Interviewer: A leucine on one of the target's helices stands out at this site, ringed by binder side chains. The target is 6,7-dimethyl-8-ribityllumazine synthase from Gammaproteobacteria, and the design is a 79-residue minibinder.

Target: MNRVQKFSVGIIRTSWYEEKIEIIVNEITKHQNLKCEIIQVPGSLELAQAGKRLLQSKKSPLDALIFCGIVVRGQTSHYELVTTETFRSIGSLALEYPEVRMINNVFCVENKRQLENRIQKNTSNNVEALISSLVNS

Starting binder: MTKGEKLAREEYEKAKKTFIEEYPEALKKNAAFENLLFYLSTVVEDLAENPAGLTDEETEEALSIFRSLMRKAHEELKQ

Predicted complex (target, then binder):
Amino acid sequence: MNRVQKFSVGIIRTSWYEEKIEIIVNEITKHQNLKCEIIQVPGSLELAQAGKRLLQSKKSPLDALIFCGIVVRGQTSHYELVTTETFRSIGSLALEYPEVRMINNVFCVENKRQLENRIQKNTSNNVEALISSLVNS
Amino acid sequence: MTKGEKLAREEYEKAKKTFIEEYPEALKKNAAFENLLFYLSTVVEDLAENPAGLTDEETEEALSIFRSLMRKAHEELKQ
């Protein structure tokens, strides 16, 4: 089916809050337009480097990387530093790999209860934005 | 669109406009710059949905990182 192609996507996901992260990952992998490879890392600070290692290991290019994680204020030492460095390091990858879309899907919240109504909606919106961007490029 | 989404989008557009005014025509044609802007739009969407909100200081820090990344992209264009 060459007119509507599957896009090759790396999902780089964190390990904490496993039940919620699985909901996030399933929301991505359910899309028929995406062929996904999943890489798991301990925490959000490891996301960008793992994404880079995946890009360097591939013989054919990925179309996108989706970075998934959950960072909770009050349960994450140095929350502001962790979130800021996470966003900065992924932005640096977007500059280094201009042909690979980088999607932020790292949820930074005050508490776990705030995740219940947002992770599926926001993930769906990000995947739709990604697919639209890839179709139009 | 919620009030939080609206404010986050306004801050993103303001930062983008400021950066483009500093590094005009060359950066509009740069693929890395376009890719960074796309990535940052997904960060803005997440911030708009984050009920924790960011303080003014945290917002400025995020925007300063955005500006730093865009300056780095401009320097690569000069090569």

Designer: That is the target's Leu95, met by the binder's third and fourth helices. Every structure and outcome here is a computed prediction, untested by experiment.

Interviewer: Binder Asn50, in the third helix, hydrogen-bonds to the backbone of target Cys108. Does N50L improve predicted affinity?

Designer: No, it holds steady, so the starting design stays. Leucine gives up the bond and rests against target Arg118, which may compensate.

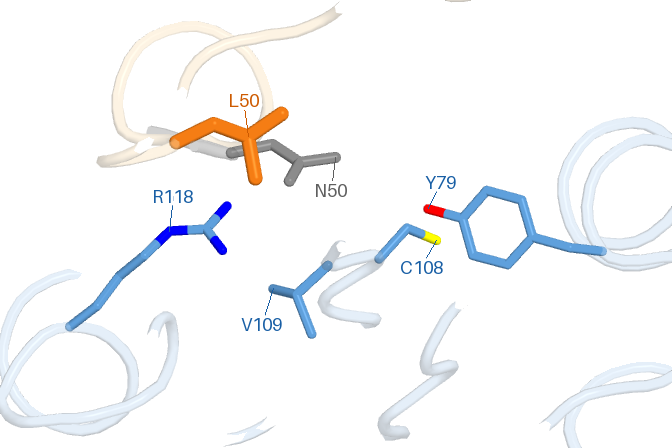
N50L near target Cys108 and Arg118, with the old side chain gray, the new one orange and target residues blue. Throughout, dashed lines are the polar contacts of just the one model drawn; only those that persist from model to model count as bonds in the text.

Interviewer: Binder Tyr39 bonds to target Phe87's backbone and lies against Ile90, Gly91, Met102 and Asn104, while binder Asp46 only grazes the target. With Y39G+D46E, is the modelled complex more or less stable?

Designer: Far less stable, with no reliable placement of the binder. Glycine removes a large ring and favors helices poorly, a likely cause, though Glu46 may contribute.

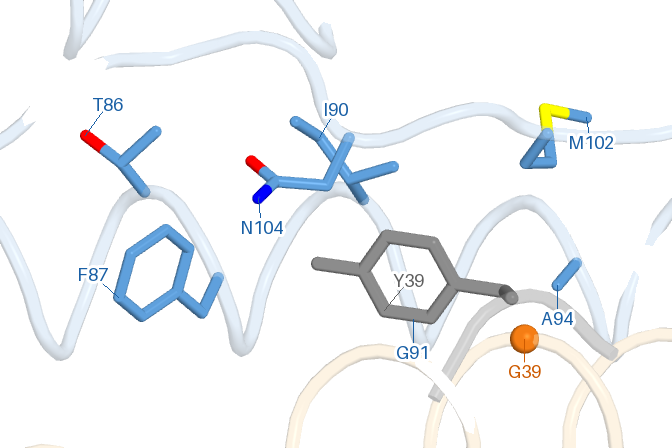
Y39G laid onto the earlier pose, near target Phe87, Ile90 and Met102.

Interviewer: Binder Glu61, in the fourth helix, touches target Thr84. True or false: E61Q is predicted to outperform the running best.

Designer: False, they tie. Glutamine touches target Glu80 instead, and the charge here seems to matter little.

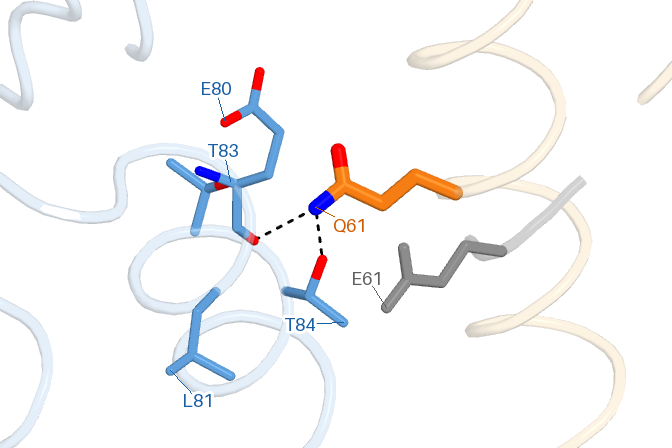
E61Q near target Glu80 and Thr84.

Interviewer: Binder Glu49 forms a salt bridge with target Lys121 and touches Asn122, while binder Pro51 brushes Arg118. Does E49Q+P51L give better predicted affinity?

Designer: Yes, and it becomes the running best. Gln49 loses the bridge but makes a backbone hydrogen bond to target Arg118, and binder Glu76 now pairs with target Arg88. Leu51 finds no steady partner. Replacing proline may let the helix end settle, but I can't separate the two mutations.

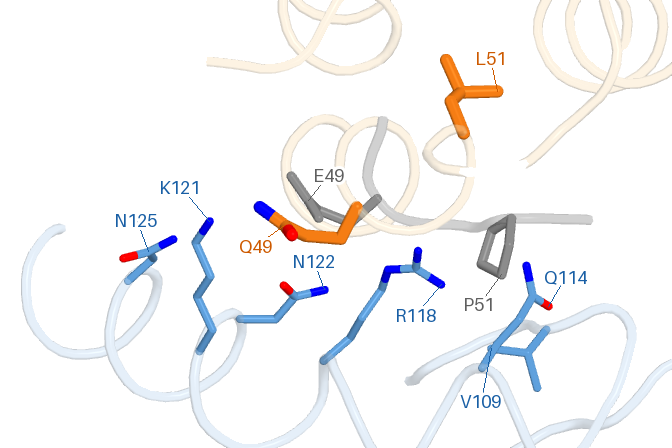
E49Q+P51L near target Arg118, Lys121 and Asn122.

Interviewer: Binder Asn35 bonds to target Arg101 and the backbone of Ala94, Tyr97 and Val100, and Gln49 has that bond to Arg118. Is N35H+Q49Y predicted to be a better binder?

Designer: No, a much poorer one, without a trustworthy pose. Asparagine's compact amide both donates and accepts hydrogen bonds, in a geometry histidine probably can't copy. The bulky tyrosine could also hurt.

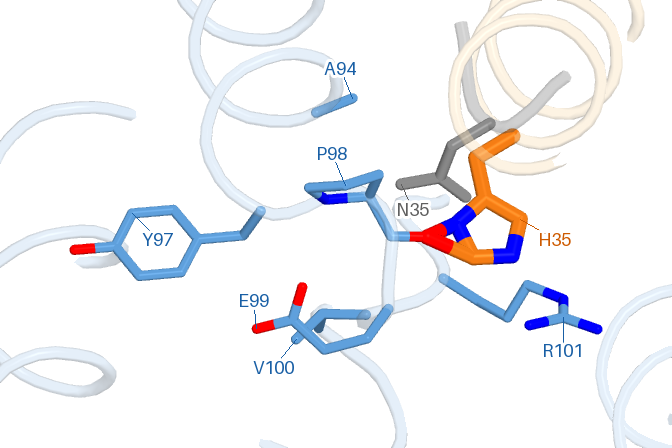
N35H near target Ala94, Tyr97, Val100 and Arg101.

Interviewer: Binder Ala32 touches target Leu95, and Asn50 still bonds to Cys108. Should I expect A32V+N50D to bind better or worse?

Designer: Much worse in the prediction, which finds no convincing complex. Aspartate can't donate a hydrogen bond and brings a charge that may be unwelcome there. Valine's share is unknown.

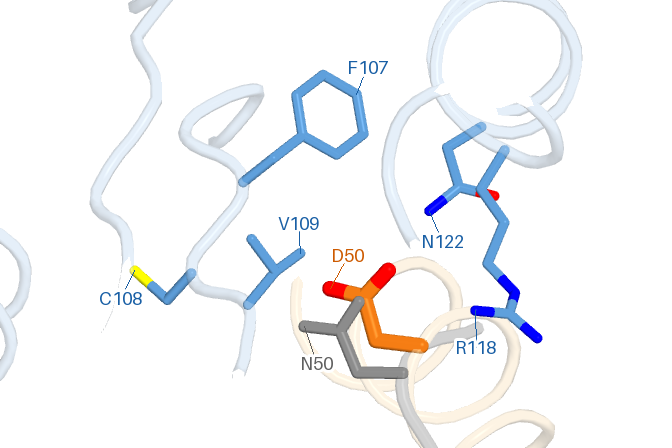
N50D laid onto the earlier pose, near target Cys108 and Arg118.

Interviewer: Binder Thr42, midway along the third helix, bonds to target Asn104's backbone. Does T42L raise computed affinity?

Designer: No, it drops sharply, and the pose becomes uncertain. Leucine lacks the hydroxyl and is probably too large so close to the target's strand.

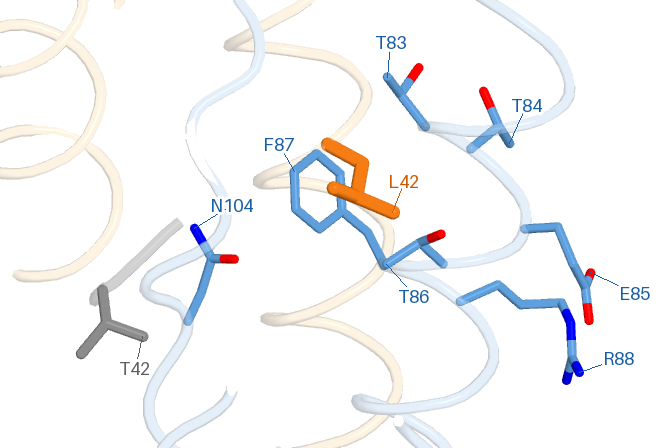
T42L laid onto the earlier pose, near target Phe87 and Asn104.

Interviewer: Binder Phe38 covers target Arg101, Ile103 and Ser133, and Tyr39 sits against Phe87 and Met102. Would F38M+Y39F make the modelled complex more or less stable?

Designer: Less stable. Phe39 keeps the ring's packing without the hydrogen bond, but Met38 retains only Arg101. Binder Glu34 and Asn35 also lose their bonds to that arginine. I suspect the lost ring at 38, though neither mutation is isolated.

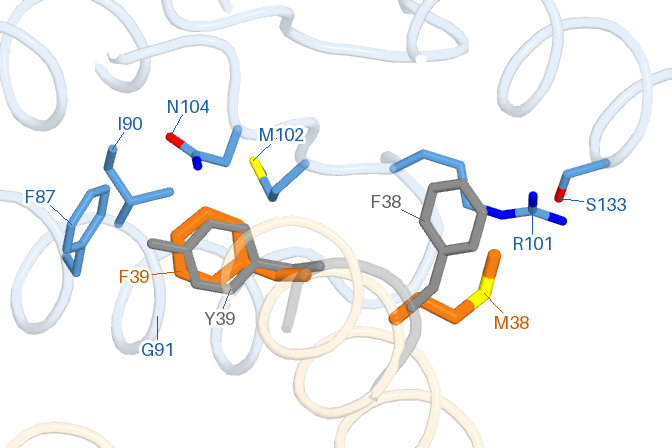
F38M+Y39F near target Phe87, Arg101 and Ser133.

Interviewer: Binder Thr42 and Gln49 bond to target Asn104 and Arg118, respectively. True or false: T42H+Q49L would beat the running best in the prediction.

Designer: False, it falls far short, with no dependable pose. Histidine, like leucine, may crowd position 42, although Leu49 could share the blame.

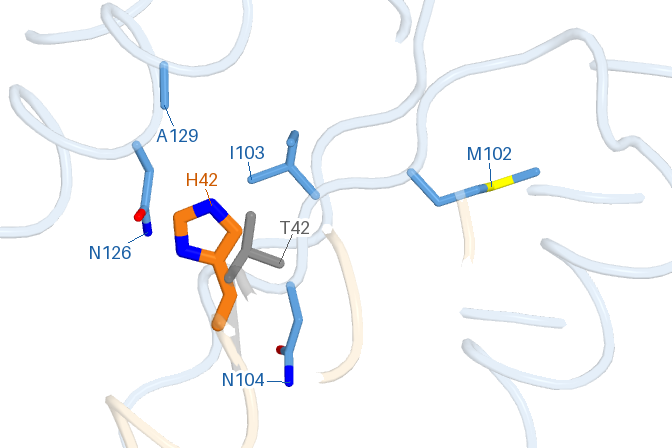
T42H near target Ile103, Asn104 and Asn126.

Interviewer: Binder Leu36 lies against target Gly91 and Leu95, and Glu76, in the fourth helix, pairs with Arg88. Does L36F+E76W give better predicted affinity?

Designer: No, about equal, so it isn't kept. Phe36 holds the same contacts, while Trp76 trades the salt bridge for target Leu95. The added nonpolar contact may offset the lost pairing.

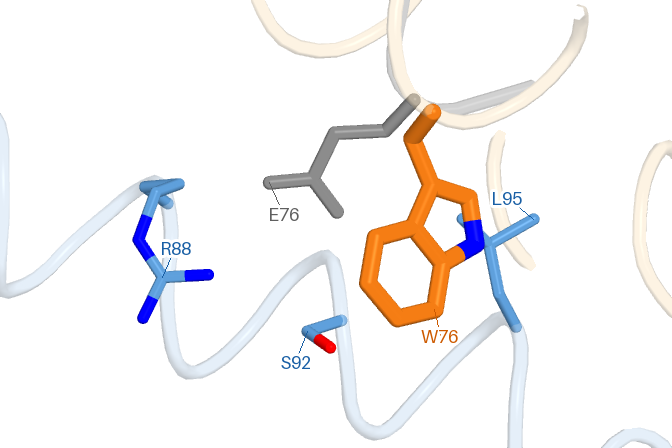
E76W near target Arg88 and Leu95.

Interviewer: From the same Leu36 and Glu76, is L36S+E76M expected to be the better binder?

Designer: No, it is predicted to be far poorer, with no clear docking. Since the previous variant loses the salt bridge harmlessly, I suspect serine, which is small and polar for covering target Leu95.

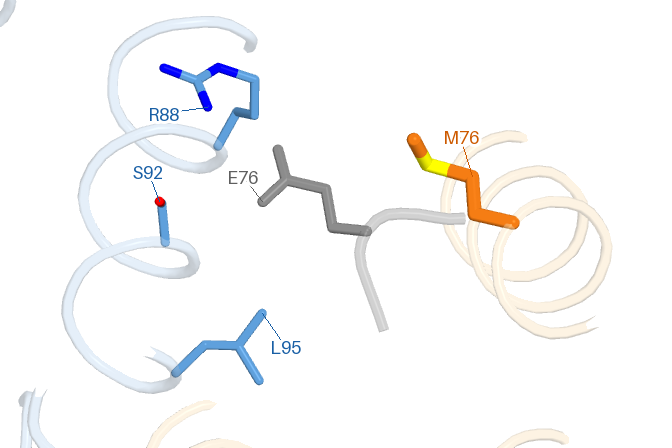
E76M laid onto the earlier pose, near target Arg88 and Leu95.

Interviewer: Binder Asp46 skims the target around Asn104 and Phe107, and Asn50 bonds to Cys108. Does D46E+N50V bind better or worse in the prediction?

Designer: Far worse, and its placement is unreliable. Glutamate may be too long for the gap, and valine can't replace asparagine's bond. Either could be responsible.

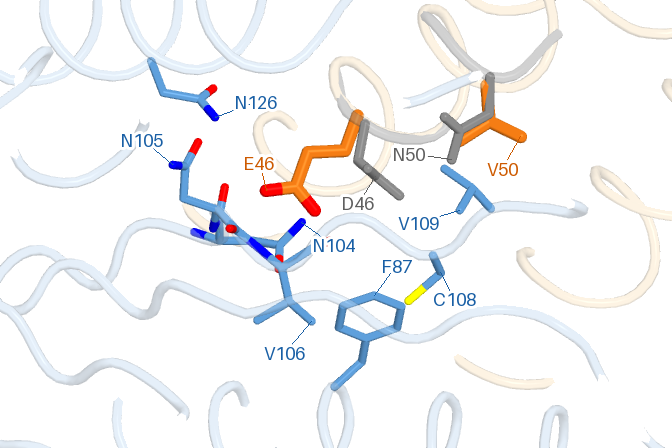
D46E+N50V laid onto the earlier pose, near target Asn104 and Cys108.

Interviewer: What about changing only that Asn50, with its bond to target Cys108? Does N50A improve predicted affinity?

Designer: No, it falls steeply, leaving no credible pose. Leucine is tolerated in the starting design, so perhaps this position needs either a hydrogen bond or enough reach to pack, and alanine offers neither. The different backgrounds limit that comparison.

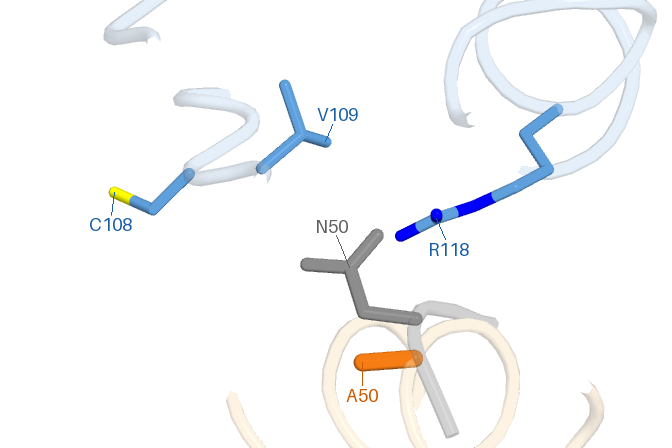
N50A near target Cys108, Val109 and Arg118.

Interviewer: Binder Tyr39 and Thr42 bond to the target's backbone at Phe87 and Asn104. With Y39F+T42S, is the modelled complex more or less stable?

Designer: Far more stable, making this the running best. Ser42 keeps its bond, both new residues reach target Ile103, and binder Phe38 adds target Met102 and Leu130. Trimming a hydroxyl and a methyl may let the helix sit closer. Y39F also appears in a weaker variant, so I can't credit it alone.

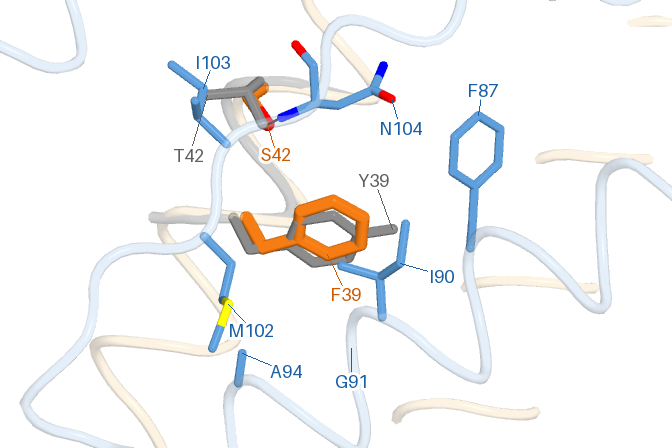
Y39F+T42S near target Phe87, Ile103 and Asn104.

Interviewer: Binder Asn35 has its bonds around target Ala94 to Arg101, and Leu36 covers Gly91 and Leu95. True or false: N35I+L36D is predicted to outperform the running best.

Designer: False, it badly underperforms, with no settled pose. Isoleucine can't make those side-chain bonds, and aspartate puts charge against a nonpolar patch. Both are plausible causes.

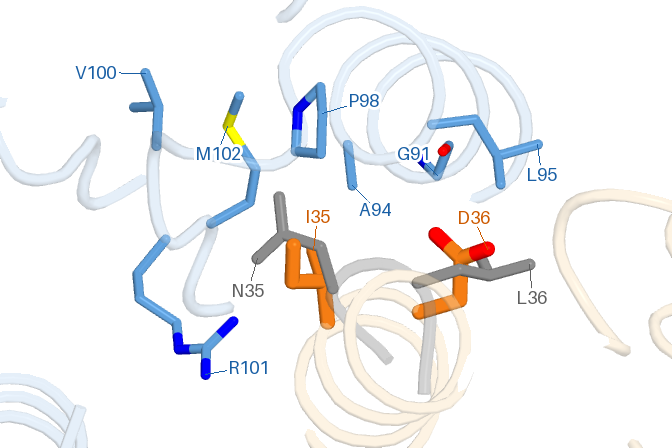
N35I+L36D laid onto the earlier pose, near target Ala94, Leu95 and Arg101.

Interviewer: Binder Asp46 now bonds to target Asn104 and Asn126 and touches Phe107. Binder Leu54, in a loop, meets target Glu110 and Gln114. Does D46H+L54N give better computed affinity?

Designer: No, far poorer. His46 keeps Phe107 but loses the hydrogen bonds, and Asn54 has no lasting contact. Both losses may count.

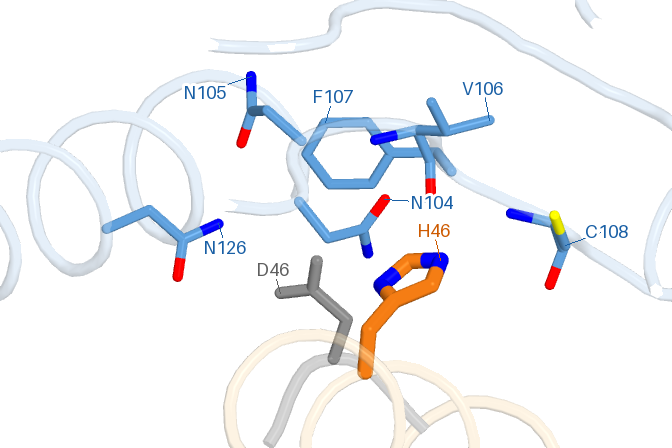
D46H near target Asn104, Phe107 and Asn126.

Interviewer: Binder Ala32, early in the third helix, touches target Leu95. Is A32T predicted to make a better binder?

Designer: Yes, a far better one, and it is kept. Threonine still touches Leu95, while the binder's first helix gains contacts: Thr18 with target Arg88, and Phe19 with Arg88 and Gly91. The larger side chain may shift the helices, but its own contacts don't explain the gain.

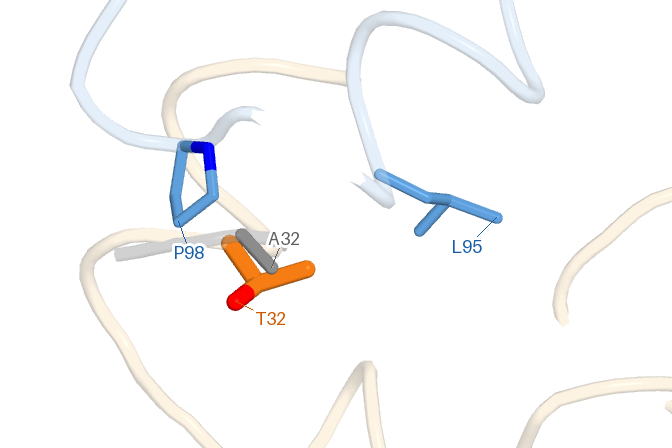
A32T near target Leu95 and Pro98.

Interviewer: Which design is best overall?

Designer: That one, carrying A32T+Y39F+T42S+E49Q+P51L. It is predicted to bind far better than the start, with a confidently modelled interface.

Final binder: MTKGEKLAREEYEKAKKTFIEEYPEALKKNATFENLLFFLSSVVEDLAQNLAGLTDEETEEALSIFRSLMRKAHEELKQ

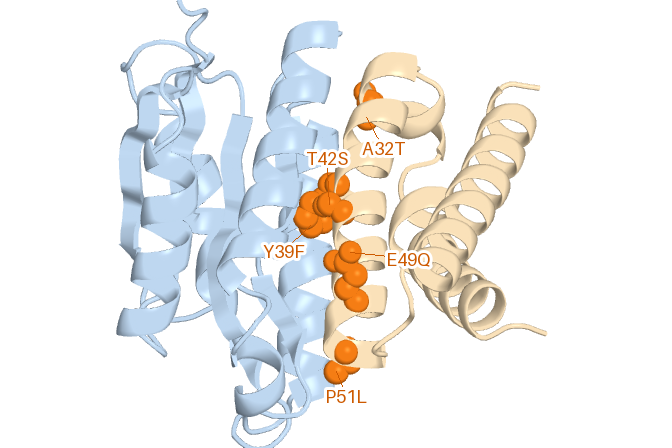
The final complex, with the target pale blue, the binder pale orange and side chains that differ from the start as orange spheres.

Interviewer: What does this target want from a binder?

Designer: The predictions favor a helix lying along the target's Leu95 helix and neighboring strand. On the binder, they favor Thr32 and a large nonpolar residue at 36 against Leu95, with Asn35 bonding to the backbone just beyond it. Aromatic rings at 38 and 39 cover the target's Phe87, Ile90, Met102 and Ile103. A small hydroxyl side chain at 42, serine in the best design, and aspartate at 46 engage target Asn104.

Farther along, they favor binder Gln49 and Leu51 together, and Asn50, which ends up bonding to target Asn122. The binder's charges at 61 and 76 look dispensable. They disfavor bulk at 42 and alanine at 50. Less certainly, because those mutations come in pairs, they argue against replacing Asn35 or Asp46, making 36 polar, or removing either aromatic ring.